Scientist: Which surface of the target does this binder cover, and what are the sequences?

Colleague: The target is the NAC domain-containing protein 43-like from Prunus, possibly just one domain of it. A 67-residue minibinder lays its first helix across a patch of helices and loops that mixes tyrosines, prolines and aliphatic side chains with several glutamates.

Scientist: Then we start from this target sequence: MAEDGYAYDRVPPGYHFYPSEEELLLYYLRPKVNGEEVPGENHVVFDFNLYSDQPRKIWDHFQTTRQNDLKMSNDLYFFTELQTKTTNGSRVSRTAGGGTWKGEDGGKKIYAPGTDHVIGIKKRFRYENKGSAEHGRWLMHEFELGQSLIHNRQAKKYVLCLLRKKEEPEKKRKEPEEEDRRQVLCL

And this is the starting binder: MRFEDIDLGGLTPEQRRFFYLLFRRYEEYLRFLLELANNPETRERLRRELRELKEFMRRFEAAQERQ

Colleague: The structures and binding outcomes are all predictions, with no measured affinities behind them. Each round mutates the best binder so far, the parent sequence.

Scientist: After I6Q, Q15K and F18V, does the binder attach better than before?

Colleague: No, it is predicted to attach less well. The binder's F18 rests against the target's P12, P39, G40 and V44, and valine keeps none of that. K15 loses the hydrogen bond to the backbone of target Y8, Q6 trades target Y15 for L187, and the binder shifts. Losing the ring may matter, but the mutations share the result.

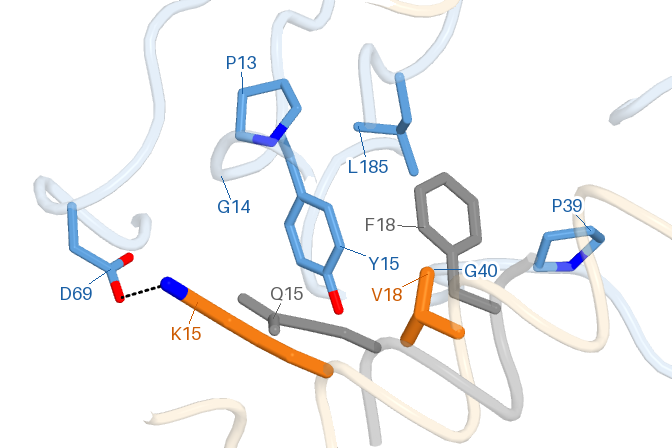
F18V and Q15K near target Y15, P39 and G40, with old side chains gray, new ones orange and target residues blue. These views use one predicted model apiece and draw its polar contacts as dashes; only those that persist from model to model count as bonds in the text.

Scientist: How does the L21G, E28R, L36A variant compare with the parent sequence?

Colleague: It is predicted to bind far more weakly, with no reliable placement on the target. In the parent, L21 touches target E37 and P39, L36 touches target T115 and H117, and E28 sits near the like-charged target E36. Trimming both leucines plausibly removes packing, and glycine can also destabilize a helix.

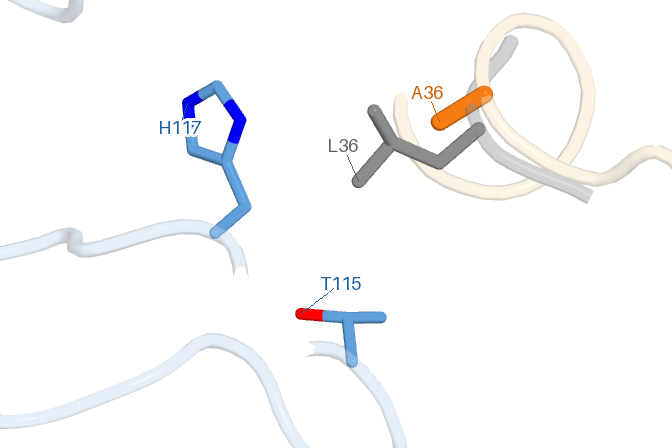
L36A laid onto the parent's pose, beside target T115 and H117.

Scientist: Rate M1Q, L11E and E14Q: helps, hurts or neutral?

Colleague: The set hurts predicted binding. The binder's M1 loses target L185 and L187, L11 loses its light touch on target P12 and P13, and E14 loses a hydrogen bond to target H43. The pose moves, and binder F18 and F19 come off target P12, so these edge residues may help position the helix.

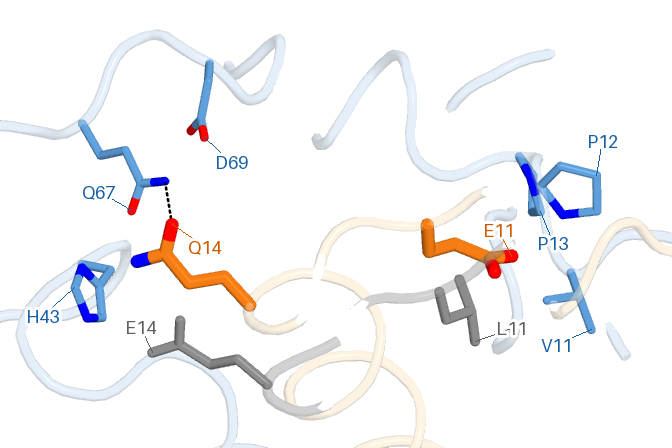
E14Q and L11E near target P12, P13 and H43.

Scientist: Does it attach better with E14L, F19I and E28T?

Colleague: No, far less well in the prediction, which settles on no convincing pose. Leucine cannot make E14's hydrogen bond to target H43, and isoleucine lacks the ring that F19 sets against target P12 and Y15. Isoleucine and threonine are also branched close to the backbone, which might strain the helix.

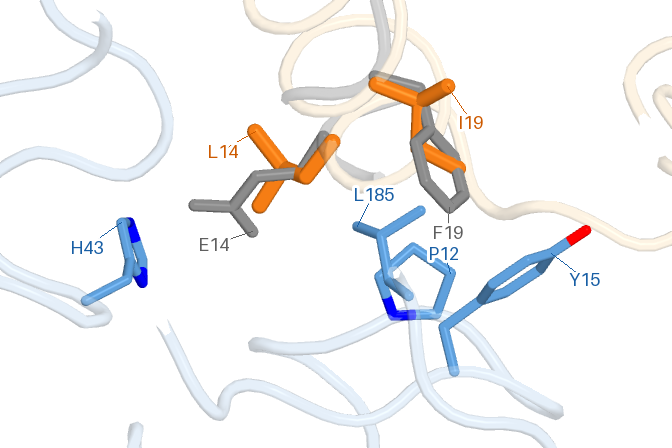
F19I and E14L laid onto the parent's pose, near target P12, Y15 and H43.

Scientist: Describe how L22M alone binds relative to the parent.

Colleague: More weakly, by prediction. Leucine at this helix position touches target P39, while methionine keeps that and reaches target Y27, Y28 and L185. The contacts don't explain the loss, and show that touching more of the target need not improve a design.

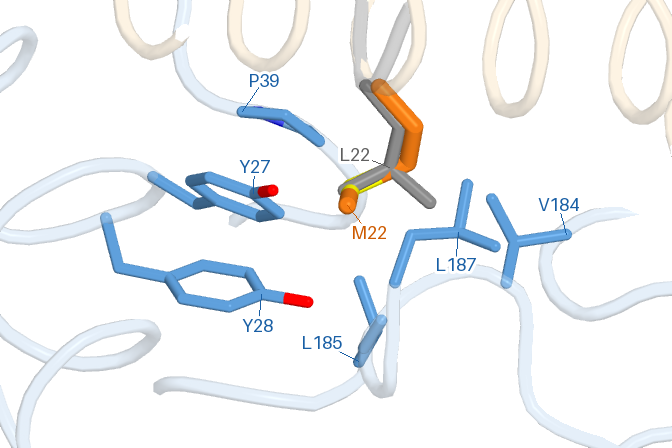
L22M among target Y27, Y28, P39 and L185.

Scientist: What is the verdict on L22M combined with M1Y and L36Q?

Colleague: It is expected to hurt. M22 makes the same contacts as before, and Y1 moves from target L185 and L187 to Y15. Polar Q36 only grazes target H117, where leucine lies against both T115 and H117. The binder's R25 also loses its salt bridge to target E36.

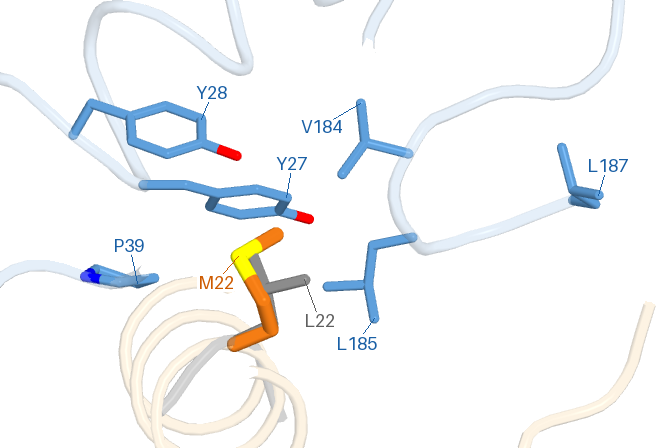
L22M near target Y27, Y28, P39 and L185.

Scientist: Is attachment better after L22F?

Colleague: No, the model has it attaching less well. Phenylalanine reaches target Y27 and L185 but leaves P39, and binder E28 gains a salt bridge to target R30. Methionine keeps P39 and also falls behind, so that lost contact cannot account for both results.

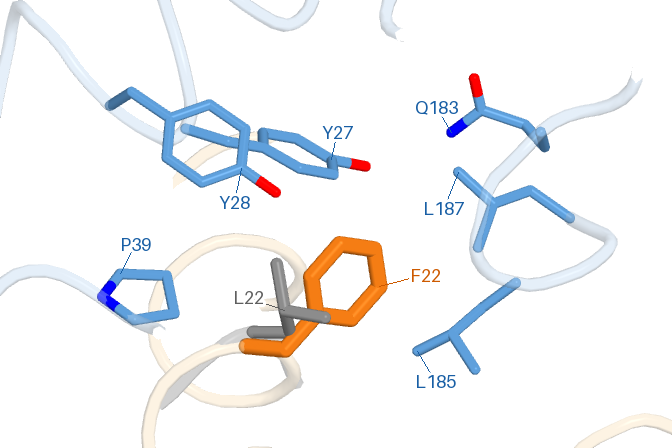
L22F near target Y27, P39 and L185.

Scientist: How does F18I compare on its own?

Colleague: Its predicted binding is weaker. Isoleucine holds on to target P12 but loses P39, G40 and V44. Since nothing else is mutated, I infer that hydrophobicity is not enough here: a broad ring can span these loops, whereas isoleucine, like valine earlier, falls short.

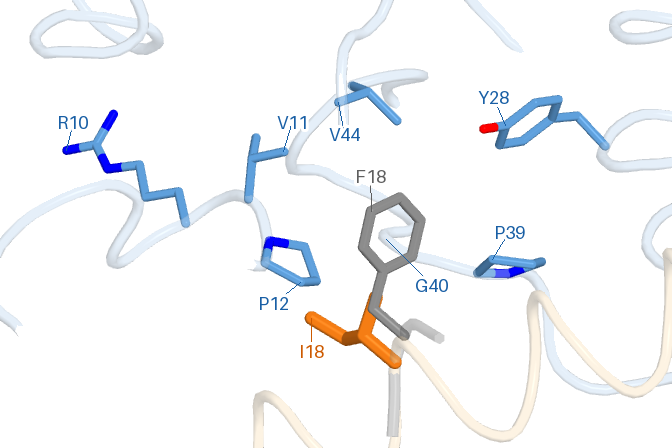
F18I near target P12, P39, G40 and V44.

Scientist: Do R17M, F19M and L36N help or hurt?

Colleague: They hurt predicted binding badly, leaving no dependable pose. The mutations remove the charge R17 uses to pair with target E37, the F19 ring against target P12 and Y15, and the leucine against target T115 and H117. Any or all could be responsible.

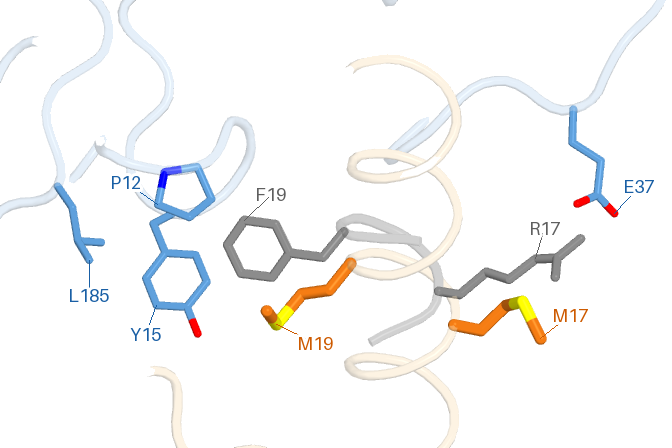
F19M and R17M near target P12, Y15 and E37.

Scientist: With F18I, F19G and L22M together, does it attach better?

Colleague: No, it is predicted to attach less well. I18 only brushes target R10 and H43, and G19 scarcely meets target P12. M22 touches target Y15 and P39 and makes a backbone hydrogen bond with Y27. The binder shifts, its Y29 leaving target P113 and its F32 leaving H117. The neighboring phenylalanines may normally hold the helix in register.

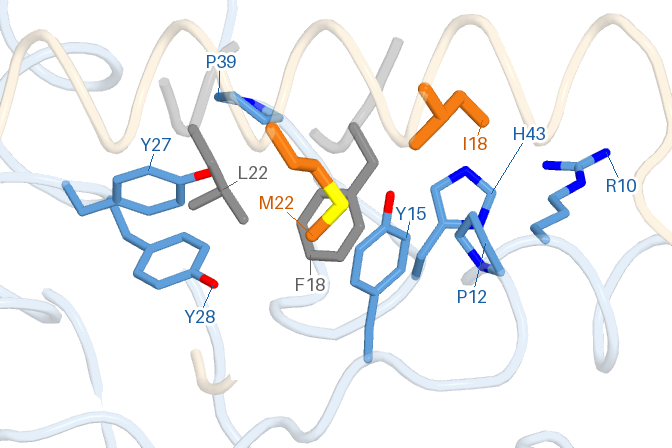
L22M and F18I near target R10, Y15, Y27, P39 and H43.

Scientist: How does the L22W, R24K, R25Y variant bind?

Colleague: More tightly than the parent, the prediction says, so it becomes the parent sequence. W22 leaves target P39 for Y27 and V184. Y25 gives up arginine's salt bridge to target E36 but keeps the packing on Y27, P31 and P39 and the hydrogen bond to the E37 backbone. Position 24 makes no lasting contact either way. Binder Y26 now meets target Y27, while F18 leaves P12. Aromatic rings gathered around that tyrosine and the prolines could explain the gain, though no mutation earns the credit alone.

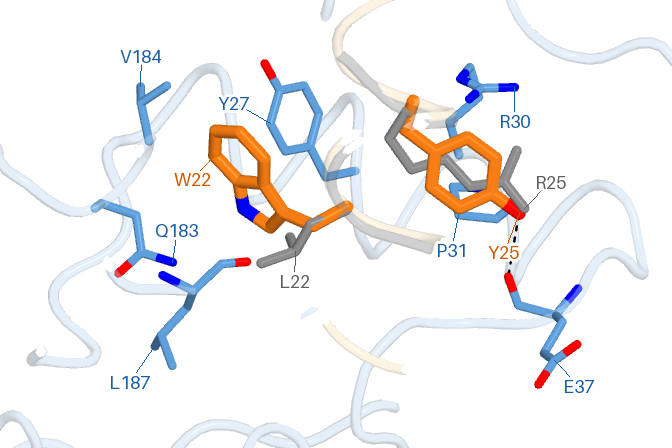
R25Y and L22W near target Y27, P31, E37 and V184.

Scientist: How would you rate M1I, L11D and Y26F?

Colleague: They hurt, as modelled. I1 swaps a faint contact with target L185 for packing on V44, D11 loses leucine's contact with target P12, and F26 stays against target Y27. The pose shifts. A charge may be a poor partner for that proline, but the effect isn't isolated.

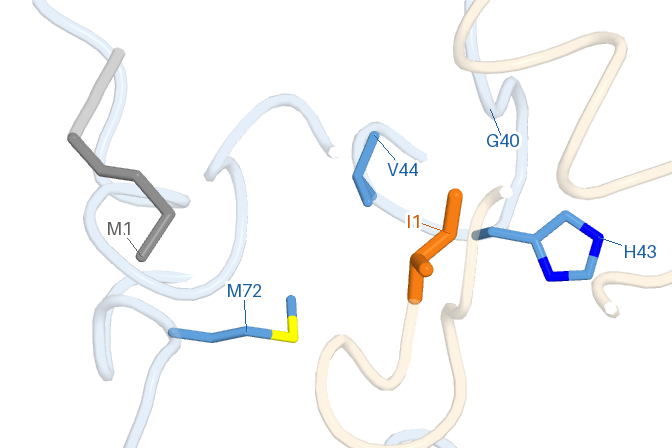
M1I near target G40, H43 and V44, with the old binder laid onto the new pose.

Scientist: Does the binder attach better after Y26F, E28M and L33K?

Colleague: No, predicted attachment is far poorer, with no trustworthy pose. In this parent, E28 forms a salt bridge with target R30 despite lying near E36, and methionine cannot replace that. L33K adds charge where leucine skims target A112 and P113, and Y26F drops a hydroxyl beside target Y27. Their separate costs are unknown.

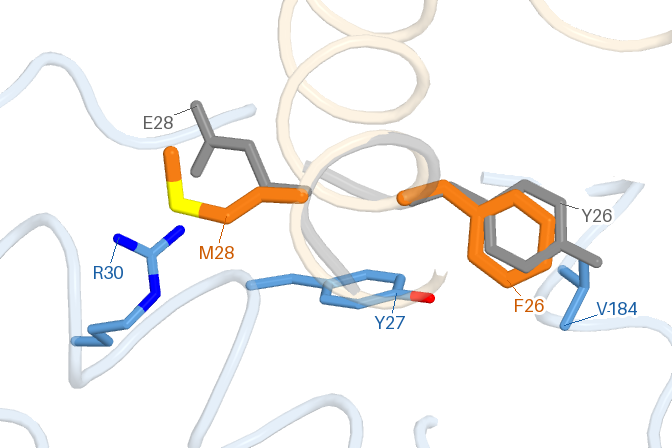
E28M and Y26F laid onto the parent's pose, near target Y27 and R30.

Scientist: Compare F3H, E14A and R17D with the parent.

Colleague: The variant is expected to bind more weakly. Position 3 stays off the target, and A14 just grazes target Y8 and R10, where this parent's glutamate has no stable contact. R17D breaks the salt bridge to target E37 and brings a like charge, making it the likeliest cause. Binder W22 also leaves target V184.

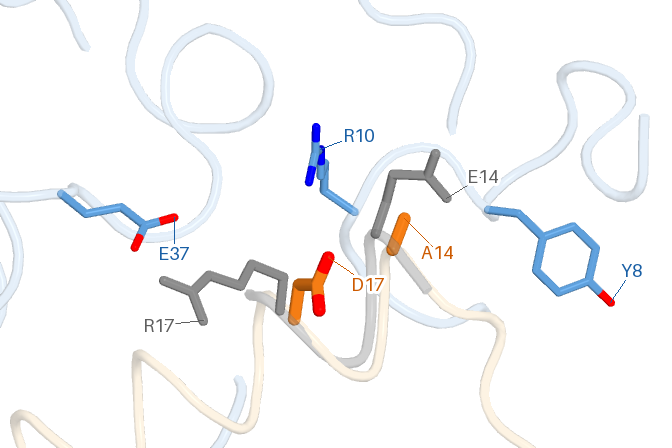
E14A and R17D near target Y8, R10 and E37.

Scientist: Are M1F, L21I and L36A helpful, harmful or neutral?

Colleague: Harmful to predicted binding. F1 settles on target V184 instead of brushing L185, and I21 keeps leucine's contacts with target E37 and P39. A36 still touches target T115 but no longer H117, and the pose moves. Alanine may be too short, although position 36 only ever changes alongside others in these comparisons.

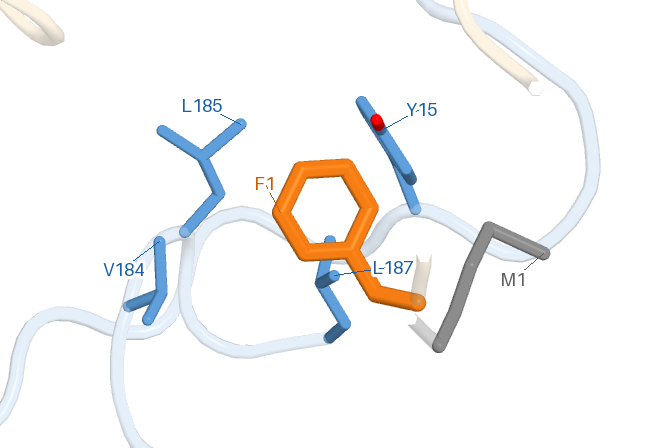
M1F near target V184, L185 and L187.

Scientist: Does Y29Q make the binder attach better?

Colleague: Yes, it is predicted to attach better, and it is carried forward as the parent. Tyrosine here lies against target L26, Y27 and P113. Glutamine keeps L26 and Y27, lets go of P113 and adds a hydrogen bond to Y27. Binder W22 loses target V184. A slimmer, flexible polar side chain may suit this spot better than a ring.

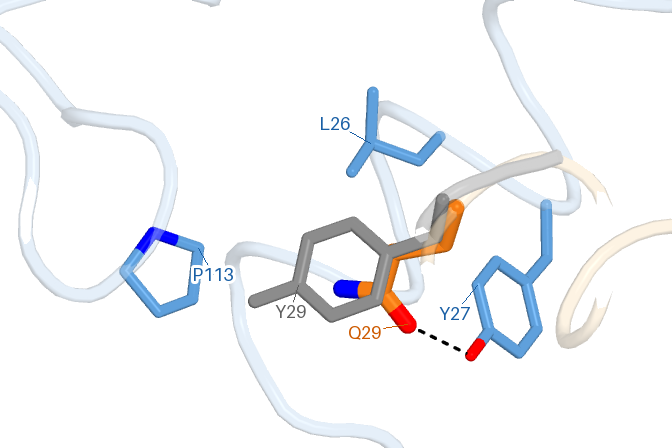
Y29Q near target L26, Y27 and P113.

Scientist: How does Q29R bind by comparison?

Colleague: About as the parent does, by prediction, so glutamine stays. Arginine packs against target L26 and Y27 without the hydrogen bond. That suggests the bond is dispensable, and that the advantage over tyrosine may lie in the flexible shape both side chains share.

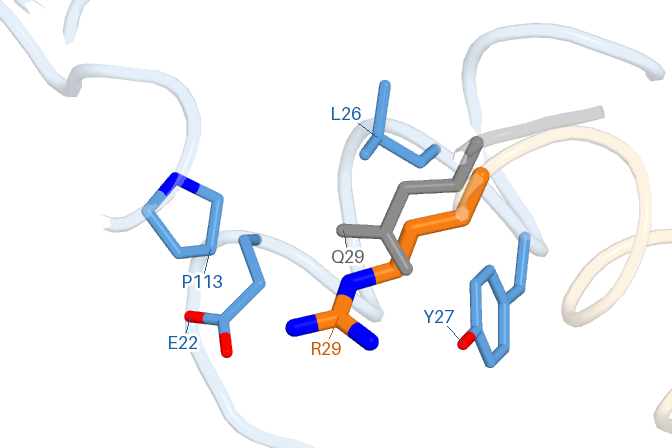
Q29R near target E22, L26, Y27 and P113.

Scientist: Rate R2N, Y26R and A37I.

Colleague: Neutral for predicted binding, so the parent is kept. Position 2 remains away from the target. R26 keeps the packing on target Y27 and adds a hydrogen bond to it, I37 reaches target T115 where alanine does not, and binder F18 touches target V44. These extra contacts bring no clear net gain.

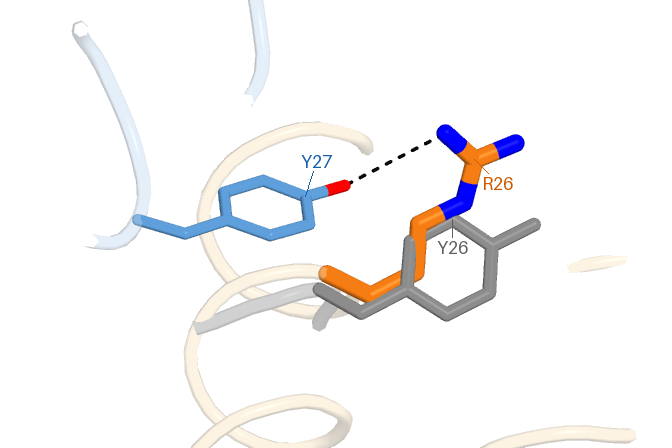
Y26R beside target Y27.

Scientist: Which design comes out best overall?

Colleague: The one carrying L22W, R24K, R25Y and Y29Q. It is predicted to bind far better than the start, with a confidently modelled interface. Its sequence is: MRFEDIDLGGLTPEQRRFFYLWFKYYEEQLRFLLELANNPETRERLRRELRELKEFMRRFEAAQERQ

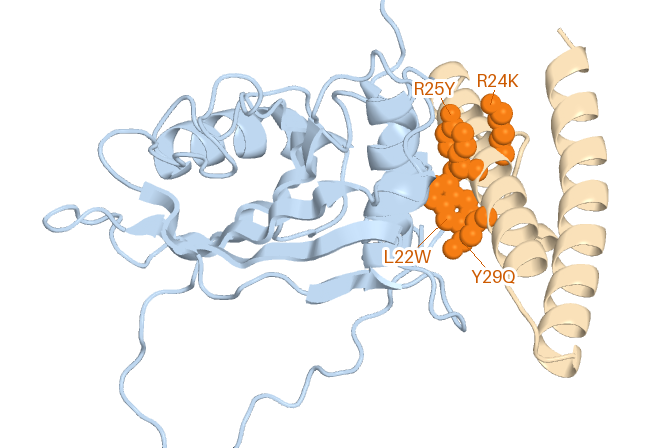
The final complex, with the target pale blue, the binder pale orange and side chains that differ from the start as orange spheres.

Scientist: So what does this target want from a binder?

Colleague: The predictions favor an aromatic face on the first helix: F18 against target P39 and G40, F19 against Y15, and W22 with Y25 around target Y27, P31 and P39, though that pair is supported only jointly. Binder position 29 does best with a flexible polar side chain, glutamine or arginine, against target L26 and Y27, and position 26 appears to accept tyrosine or arginine.

Around that center, the favored design keeps hydrophobic L21 on target E37 and P39, F32 on H117, I119 and L149, and L36 on T115 and H117. Its R17 and E28 pair with target E37 and R30.

The predictions argue most directly against isoleucine at binder position 18 and against methionine or phenylalanine in place of L22. Combined mutations also warn against losing the F19 ring, making L36 small or polar, or removing the charges at 17 and 28.